A nanobody against an AlpA family transcriptional regulator

The starting design was a nanobody that sat with all three CDR loops against the strands and neighbouring loops of its target, an AlpA family transcriptional regulator. None of these binders was made or tested; structures and outcomes alike were computed.

The target sequence: MGEEEVPGPLVGAAEIQDMLGVSRSRFRQIILLPRFPKPFQKLIGGSVWLRSDVEAYIRDYRRPKPPADEDEQG

The starting nanobody: QVQLVESGGGLVQTGDSLRLSCAASGRTVSTYILGWFRQAPGKERELVAAINSDGSRTYYADFAKGRFTISRDNAKNMLYLRMSSLKPEDTAVYYCAAIPLGAGGGFSYDNAYWGQGTQVTVSS

This is the structural model for those sequences.
């Protein structure tokens, strides 16, 4: 197992931007949407969310990625 | 600086209940996210439950949902984990953690304060 430790179930702005594939500017717009999950904890410099809530948001409300070649390397 | 001391662990039987306590001391711990983690021999430490600073939001790992309850008493600087319907797979060292808010310019478990742990052993 050569993979780095994944951050725990709490994620911040940088991690969510990577998960959504968006810029900081677009992230700030998305977190104001009513369908985006409420933070687990608000912080002065930003907020912390549950990873599972953000994953559910992505599953339910974000468009699937465009189709790619179906040959997936394992 | 924050210091955390866990207590309440022990040897119990399958189906029993235990309540773990964590006494926090130091700077205003009421502004911290608090959590319980556990680590069984040969396994990575895993989050069991977390509670936000005012207690209005909680998180439970799937294995804890419906069996464990996290709570905090900010007046006494205490964190609790009530564990019921215990199973042998719950055997682990349980750690209390305090995660600072905004102190390092972001969120990271690497900046958390940890207790020394309390052993919970559940026999068949």
């Amino acid at each position: 197992m050569g993979e780095e430790e994944v951050p725990g179930p709490l994620v911040g702005a940088a991690e969510i931007q990577d998960m959504l594939g968006v810029s900081r500017s677009r992230f700030r717009q998305i977190i104001l949407l009513p369908r985006f999950p409420k933070p687990f904890q608000k912080l002065i410099g930003g907020s912390v969310w549950l990873r599972s809530d953000v994953e559910a948001y992505i599953r339910d409300y974000r468009r699937p990625k465009p189709p790619a070649d179906e040959d997936e390397q394992g | 600086q924050v210091q955390l001391v866990e207590s309440g662990g022990g040897l119990v039987q399958t189906g029993d209940s235990l309540r773990l306590s964590c006494a926090a001391s130091g700077r205003t711990v009421s502004t911290y996210i608090l959590g319980w983690f556990r680590q069984a021999p040969g396994k990575e430490r895993e989050l069991v439950a977390a509670i936000n600073s005012d207690g209005s939001r909680t998180y439970y790992a799937d294995f804890a949902k419906g069996r464990f309850t996290i709570s905090r008493d900010n007046a006494k600087n205490m964190l609790y984990l009530r564990m019921s319907s215990l199973k042998p797979e719950d055997t682990a060292v349980y750690y209390c953690a305090a995660i600072p808010l905004g102190a390092g310019g972001g969120f990271s478990y690497d900046n958390a304060y940890w207790g020394q742990g309390t052993q919970v052993t559940v026999s068949s």

Residues were numbered sequentially along each chain, not by an antibody scheme. The binder's Ile33, Leu47, Tyr59, Leu101 and Phe107 covered a largely hydrophobic patch formed by target Pro9, Leu10, Phe40, Leu43, Val48 and Leu50. In CDR2, Asn52, Ser53 and Arg57 hydrogen-bonded along target Pro39 to Gln41. Each round of swaps began from the best design so far, called the reference.

Round one changed arginine 57 to lysine, proline 100 to glycine and glycine 106 to serine. Predicted affinity rose, and this became the reference. Lys57 stayed against target Phe40 but gave up arginine's salt bridge to Asp53 and hydrogen bond to Pro39. In CDR3, Gly100 now grazed target Leu43, and Ser106 hydrogen-bonded to target Glu15. The whole pose also moved, so this round could not assign credit to any one swap.

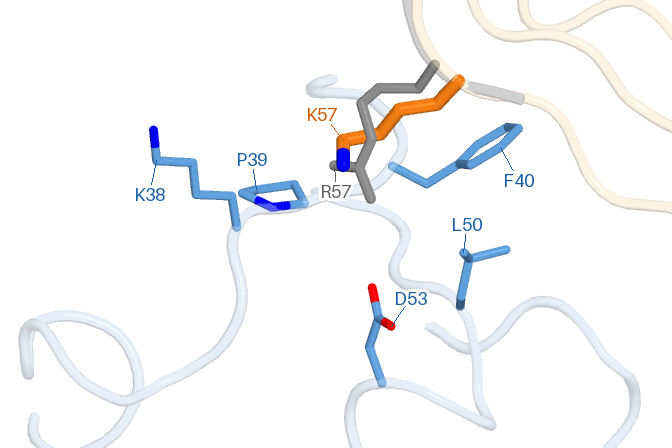
Arginine 57 to lysine, with the old side chain gray, the new one orange, and target residues including Pro39, Phe40 and Asp53 blue. Dashes in these pictures mark polar contacts in a single prediction; the text follows the consensus of the predictions, so the two can differ.

Round two took leucine 101 to methionine and glycine 105 to arginine. The predicted gain was large, and both were carried forward. Met101 made less contact than leucine had. Arg105 kept glycine's backbone hydrogen bond to target Ala13, added another to Ala14, bonded to Gln17 and lay against Ala13, Ala14 and Arg24. Binder Gly102 also gained a backbone bond to target Ile44. The new hold on the helix plausibly outweighed having two positive charges close together.

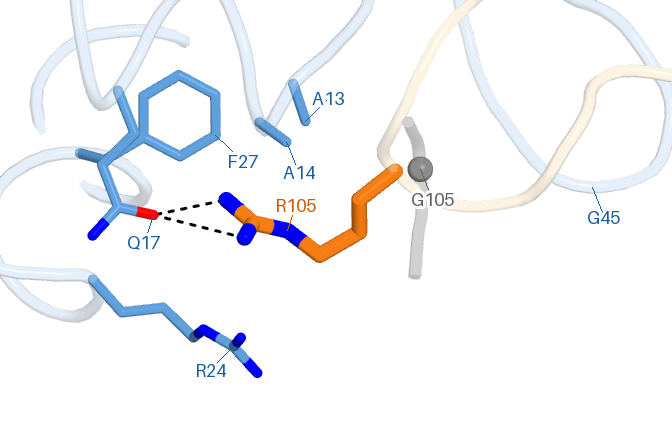
Glycine 105 to arginine, with target Ala13, Ala14, Gln17 and Arg24.

In round three, glycine 104 to proline came with phenylalanine 107 to tyrosine, and predicted binding was greatly reduced. Proline, which restricts the backbone and has no amide hydrogen, lost glycine's bond to target Gly45. Tyr107 kept target Leu10 but lost Val11, Val48 and the hydrogen bond to Glu15. Either swap could have unsettled the loop.

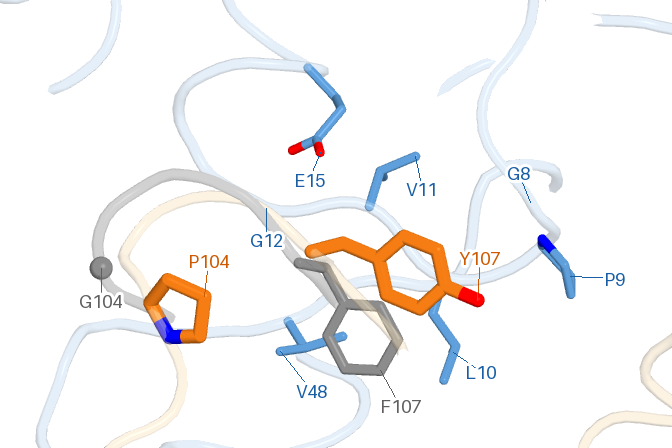
Phenylalanine 107 to tyrosine and glycine 104 to proline, with target Leu10, Val11, Glu15 and Val48.

Round four returned glycine 100 to proline and arginine 105 to glycine. Predicted affinity fell sharply. Position 105 retained only its backbone bond to target Ala13, Pro100 had no lasting contact, and binder Gly102 lost its bond to target Ile44. This fitted an important role for the arginine, although proline may have shared the blame.

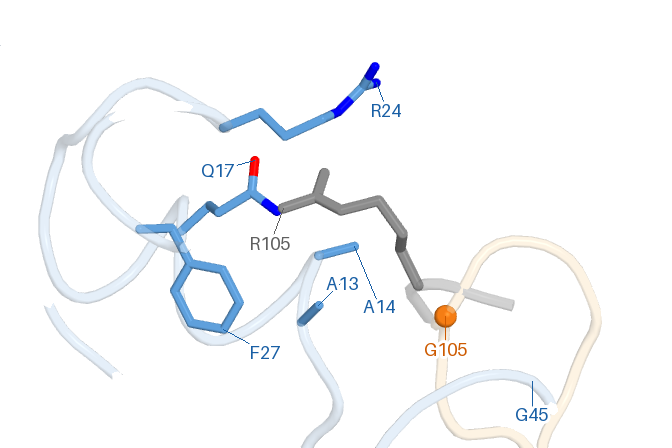
Arginine 105 to glycine, with target Ala13, Ala14, Gln17 and Arg24.

Round five tried glycine 102 to aspartate alone, for a large predicted loss. The backbone bond to target Ile44 disappeared, and binder Arg105 came away from target Ala13. A carboxylate is costly to strip of water, and it probably suited the hydrophobic surroundings of target Leu43 and Ile44 poorly.

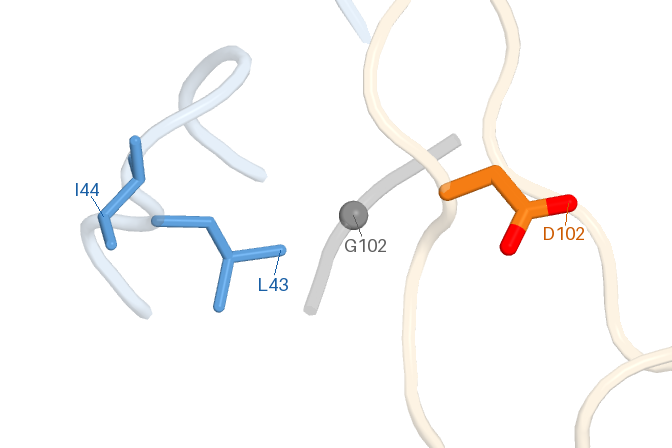
Glycine 102 to aspartate, with target Leu43 and Ile44.

Round six combined isoleucine 33 to histidine, tyrosine 59 to leucine and glycine 100 to lysine. Together they were expected to hurt badly. No reliable pose emerged, so the new contacts were unknown. In the reference, Ile33 had rested on target Phe40, Gln41, Leu43 and Val48, and Tyr59 on target Pro9 and Leu50, so much of the nonpolar packing was put at risk.

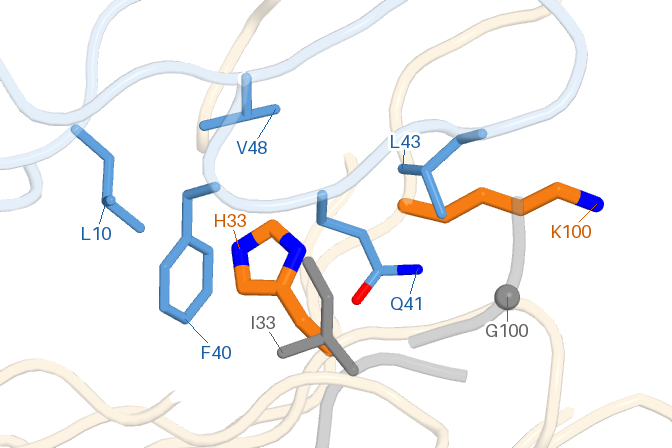
Isoleucine 33 to histidine and glycine 100 to lysine, with target Phe40, Gln41, Leu43 and Val48.

Round seven changed asparagine 52 to glutamine, glycine 100 to leucine and serine 106 to methionine. Predicted affinity dropped steeply, and this variant could not be placed with confidence either. Asn52 had hydrogen-bonded to the backbone of target Phe40, while the other two had made only glancing contact. All three swaps added bulk, making crowding a possible cause.

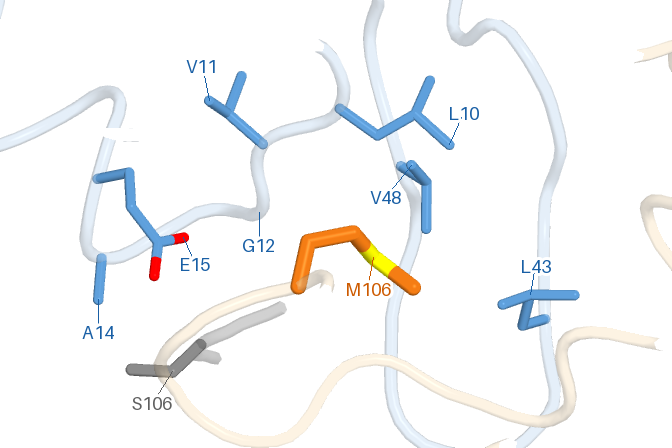
Serine 106 to methionine, with the variant laid onto the earlier design's pose beside target Ala14 and Glu15.

Round eight took serine 106 to glycine by itself, and the predicted loss was large. Both residues only brushed target Ala14 and Glu15, but neighbouring binder Arg105 lost its backbone bonds to target Ala13 and Ala14. Serine may therefore have mattered by holding the loop in a shape that the more flexible glycine did not maintain.

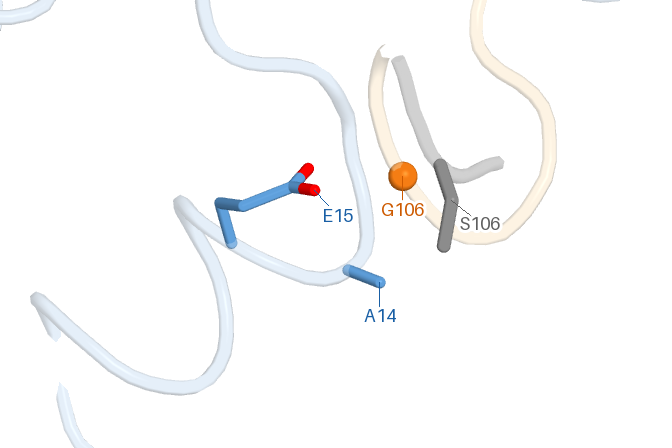
Serine 106 to glycine, with target Ala14 and Glu15.

Round nine brought asparagine 52 to valine, isoleucine 99 to tyrosine and glycine 102 to threonine. Predicted binding was much reduced. Val52 lay against target Phe40 and Gln41 but could not supply asparagine's side-chain hydrogen bond. Tyr99 stayed marginal, while Thr102 added contact with target Leu43 and a bond to Gly45. The contacts did not readily explain so large a loss.

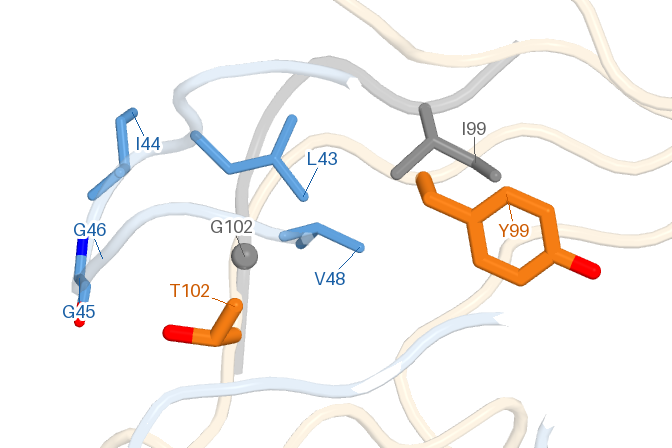
Glycine 102 to threonine and isoleucine 99 to tyrosine, with target Leu43, Ile44 and Gly45.

Round ten tried glycine 102 to isoleucine alone. It was expected to help, and it gave the new reference. Ile102 preserved the backbone bond to target Ile44 and added packing against Gly45, Gly46 and Val48. Set beside the aspartate result, this suggested that the site had room for a side chain and welcomed a nonpolar one.

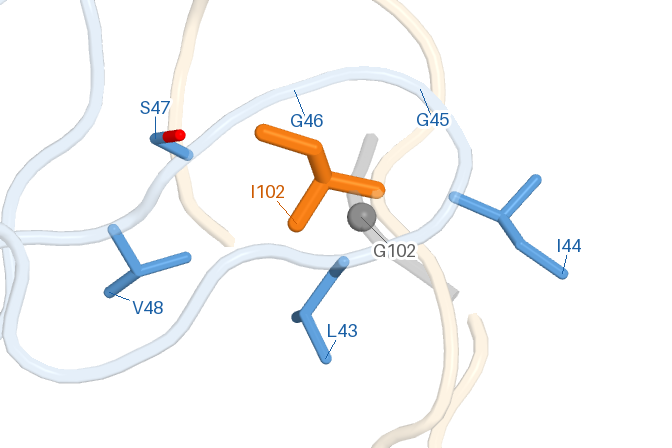
Glycine 102 to isoleucine, with target Ile44, Gly45, Gly46 and Val48.

With alanine 50 to glycine and glycine 100 to lysine, round eleven saw predicted affinity fall a long way. Position 50 still just grazed target Phe40. Lys100 kept the backbone bond that Gly100 by now made to target Ile44 and added packing there, while binder Ile33 lost target Val48. These modest changes left the size of the loss unexplained.

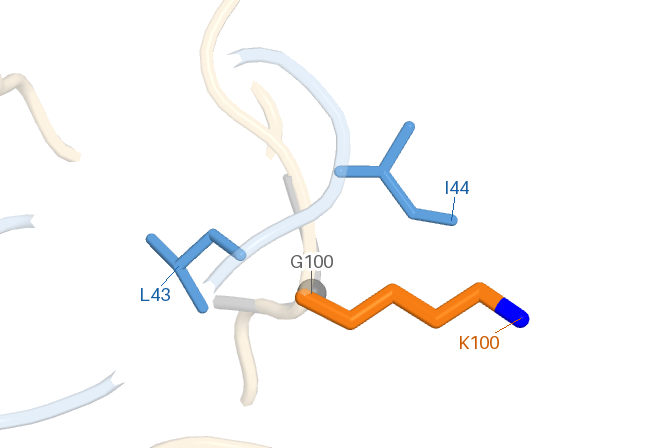
Glycine 100 to lysine, with target Leu43 and Ile44.

Round twelve changed tyrosine 59 to isoleucine, isoleucine 102 to tyrosine and serine 106 to histidine. The result was a large predicted loss. Each new residue touched more of the target: Ile59 reached Leu10 and Phe40, Tyr102 reached Leu43 and Ser47, and His106 leaned on Ala14. However, binder Arg105 lost target Ala13, and binder Ile33 lost target Val48. The local gains may have displaced more valuable contacts.

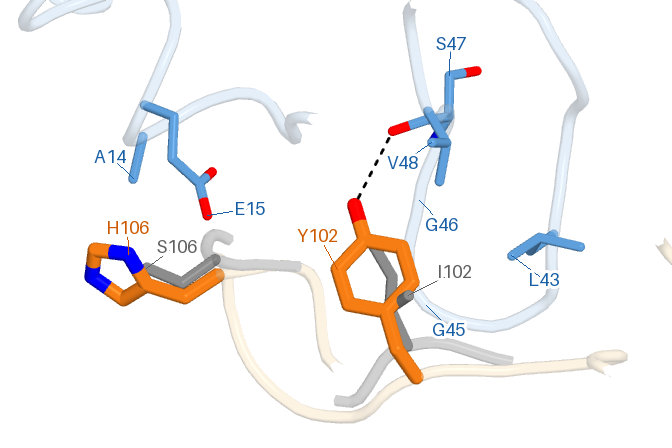
Isoleucine 102 to tyrosine and serine 106 to histidine, with target Ala14, Leu43, Ser47 and Val48.

Round thirteen, leucine 34 to methionine, left predicted binding essentially unchanged, and the reference stood. Neither residue held a contact with the target, which probably explained the tolerance, although binder Ile102 did slip off target Val48.

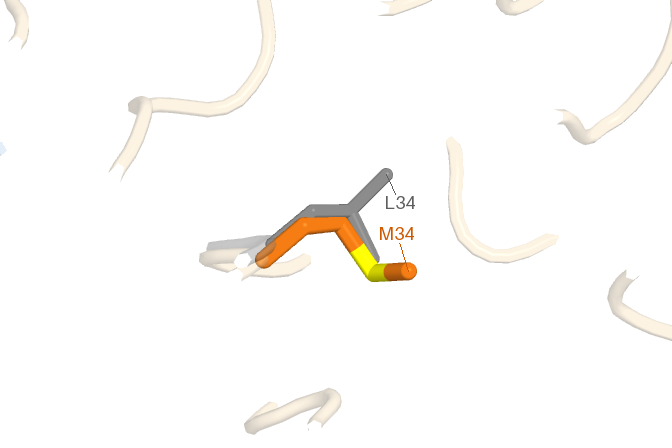
Leucine 34 to methionine, with no target residue near enough to draw.

Round fourteen swapped tyrosine 109 to lysine, and predicted affinity fell. Tyrosine had lightly touched target Leu10, whereas lysine found no lasting partner, and binder Ile102 lost contact with target Gly46. The aromatic ring may have helped support CDR3 from the edge of the interface.

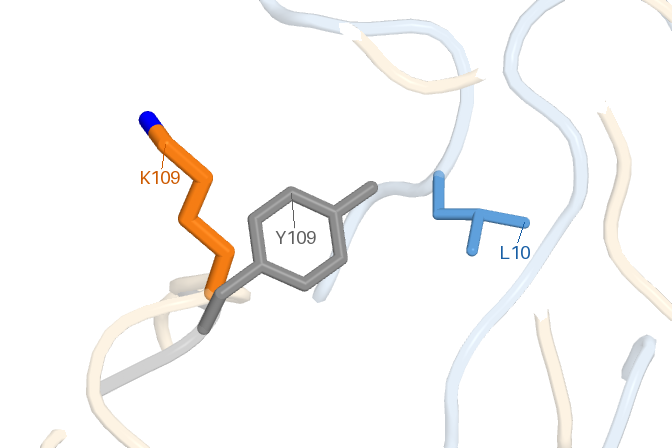
Tyrosine 109 to lysine, with target Leu10.

In round fifteen, glycine 104 to histidine made no clear difference to predicted binding and was not kept. A faint contact with target Gly45 gave way to one with Ala14, and binder Ser106 regained its bond to target Glu15. The position apparently had space for histidine without profiting from it.

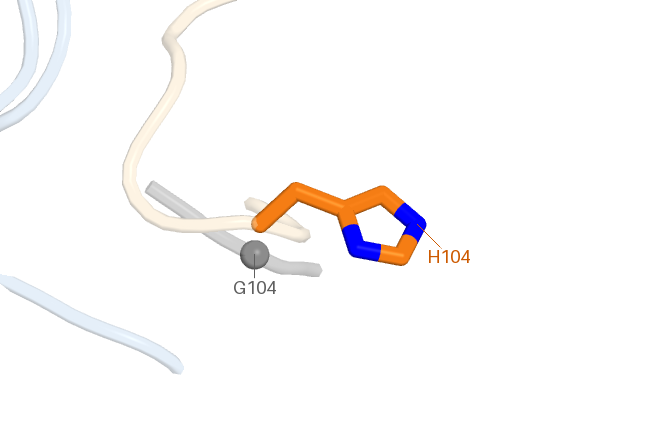
Glycine 104 to histidine, with no target residue within drawing range.

Round sixteen paired isoleucine 33 to leucine with serine 53 to asparagine. Predicted affinity held about level, so the reference remained. Leu33 stayed on target Phe40, traded Leu43 and Val48 for Leu10, and bonded through its backbone to Gln41. Asn53 kept serine's backbone bond to target Gln41 but replaced the side-chain bond with packing. Binder Ile102 lost some contact too, and the gains and losses seemed to cancel.

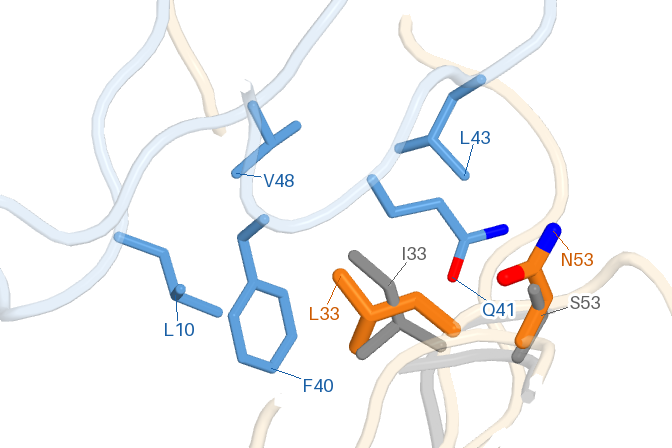
Isoleucine 33 to leucine and serine 53 to asparagine, with target Leu10, Phe40 and Gln41.

Round seventeen changed asparagine 52 to tyrosine and isoleucine 102 to tryptophan. Predicted binding was severely reduced, and there was no trustworthy pose to inspect. The old residues had fitted against target Phe40 and Gln41 and around the Ile44 to Gly46 loop, respectively. Large rings may have overfilled either site.

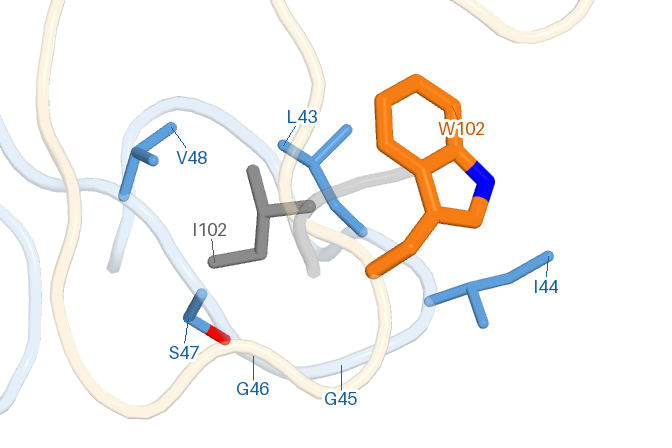
Isoleucine 102 to tryptophan, with target Ile44, Gly45, Gly46 and Val48.

The best design overall came from round ten, carrying Lys57, Gly100, Met101, Ile102, Arg105 and Ser106. Its predicted binding was greatly improved over the start, and its interface was modelled with confidence.

Its sequence: QVQLVESGGGLVQTGDSLRLSCAASGRTVSTYILGWFRQAPGKERELVAAINSDGSKTYYADFAKGRFTISRDNAKNMLYLRMSSLKPEDTAVYYCAAIGMIAGRSFSYDNAYWGQGTQVTVSS

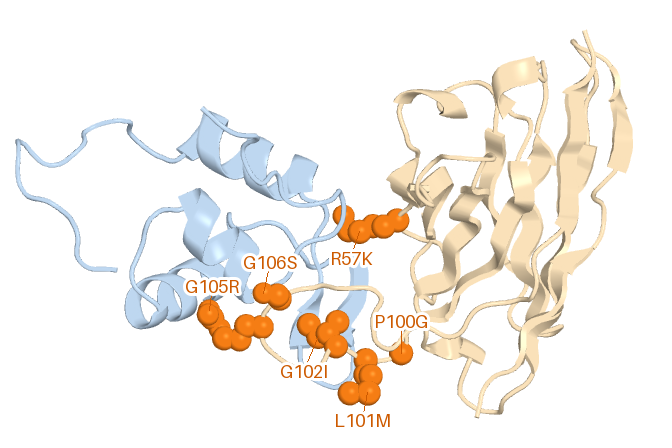
The final complex, with the target pale blue, the binder pale orange and the side chains that differ from the start as orange spheres.

Taken together, the predictions favored a binder that covered the target's hydrophobic patch with an aliphatic residue at 33, Leu47, Tyr59 and Phe107, while small polar residues at 52 and 53 bonded to target Phe40 and Gln41. In CDR3, they favored Gly100 and a medium-sized nonpolar Ile102, both bonded to the backbone of target Ile44, along with Arg105 on the helix at target Ala13 and Ala14, supported by binder Ser106. Single swaps backed the choices of Ile102, Ser106 and Tyr109; the rest depended on contacts and combined swaps.

The predictions disfavored aspartate at binder position 102, glycine at 106 and lysine at 109. Less certainly, because the swaps came in groups, they disfavored replacing Asn52, Gly100 or Phe107, and putting aromatic bulk at 102 or proline at 104. Above all, they favored keeping Arg105 seated against target Ala13: every variant that loosened that contact suffered a large predicted loss, even when it gained contacts elsewhere.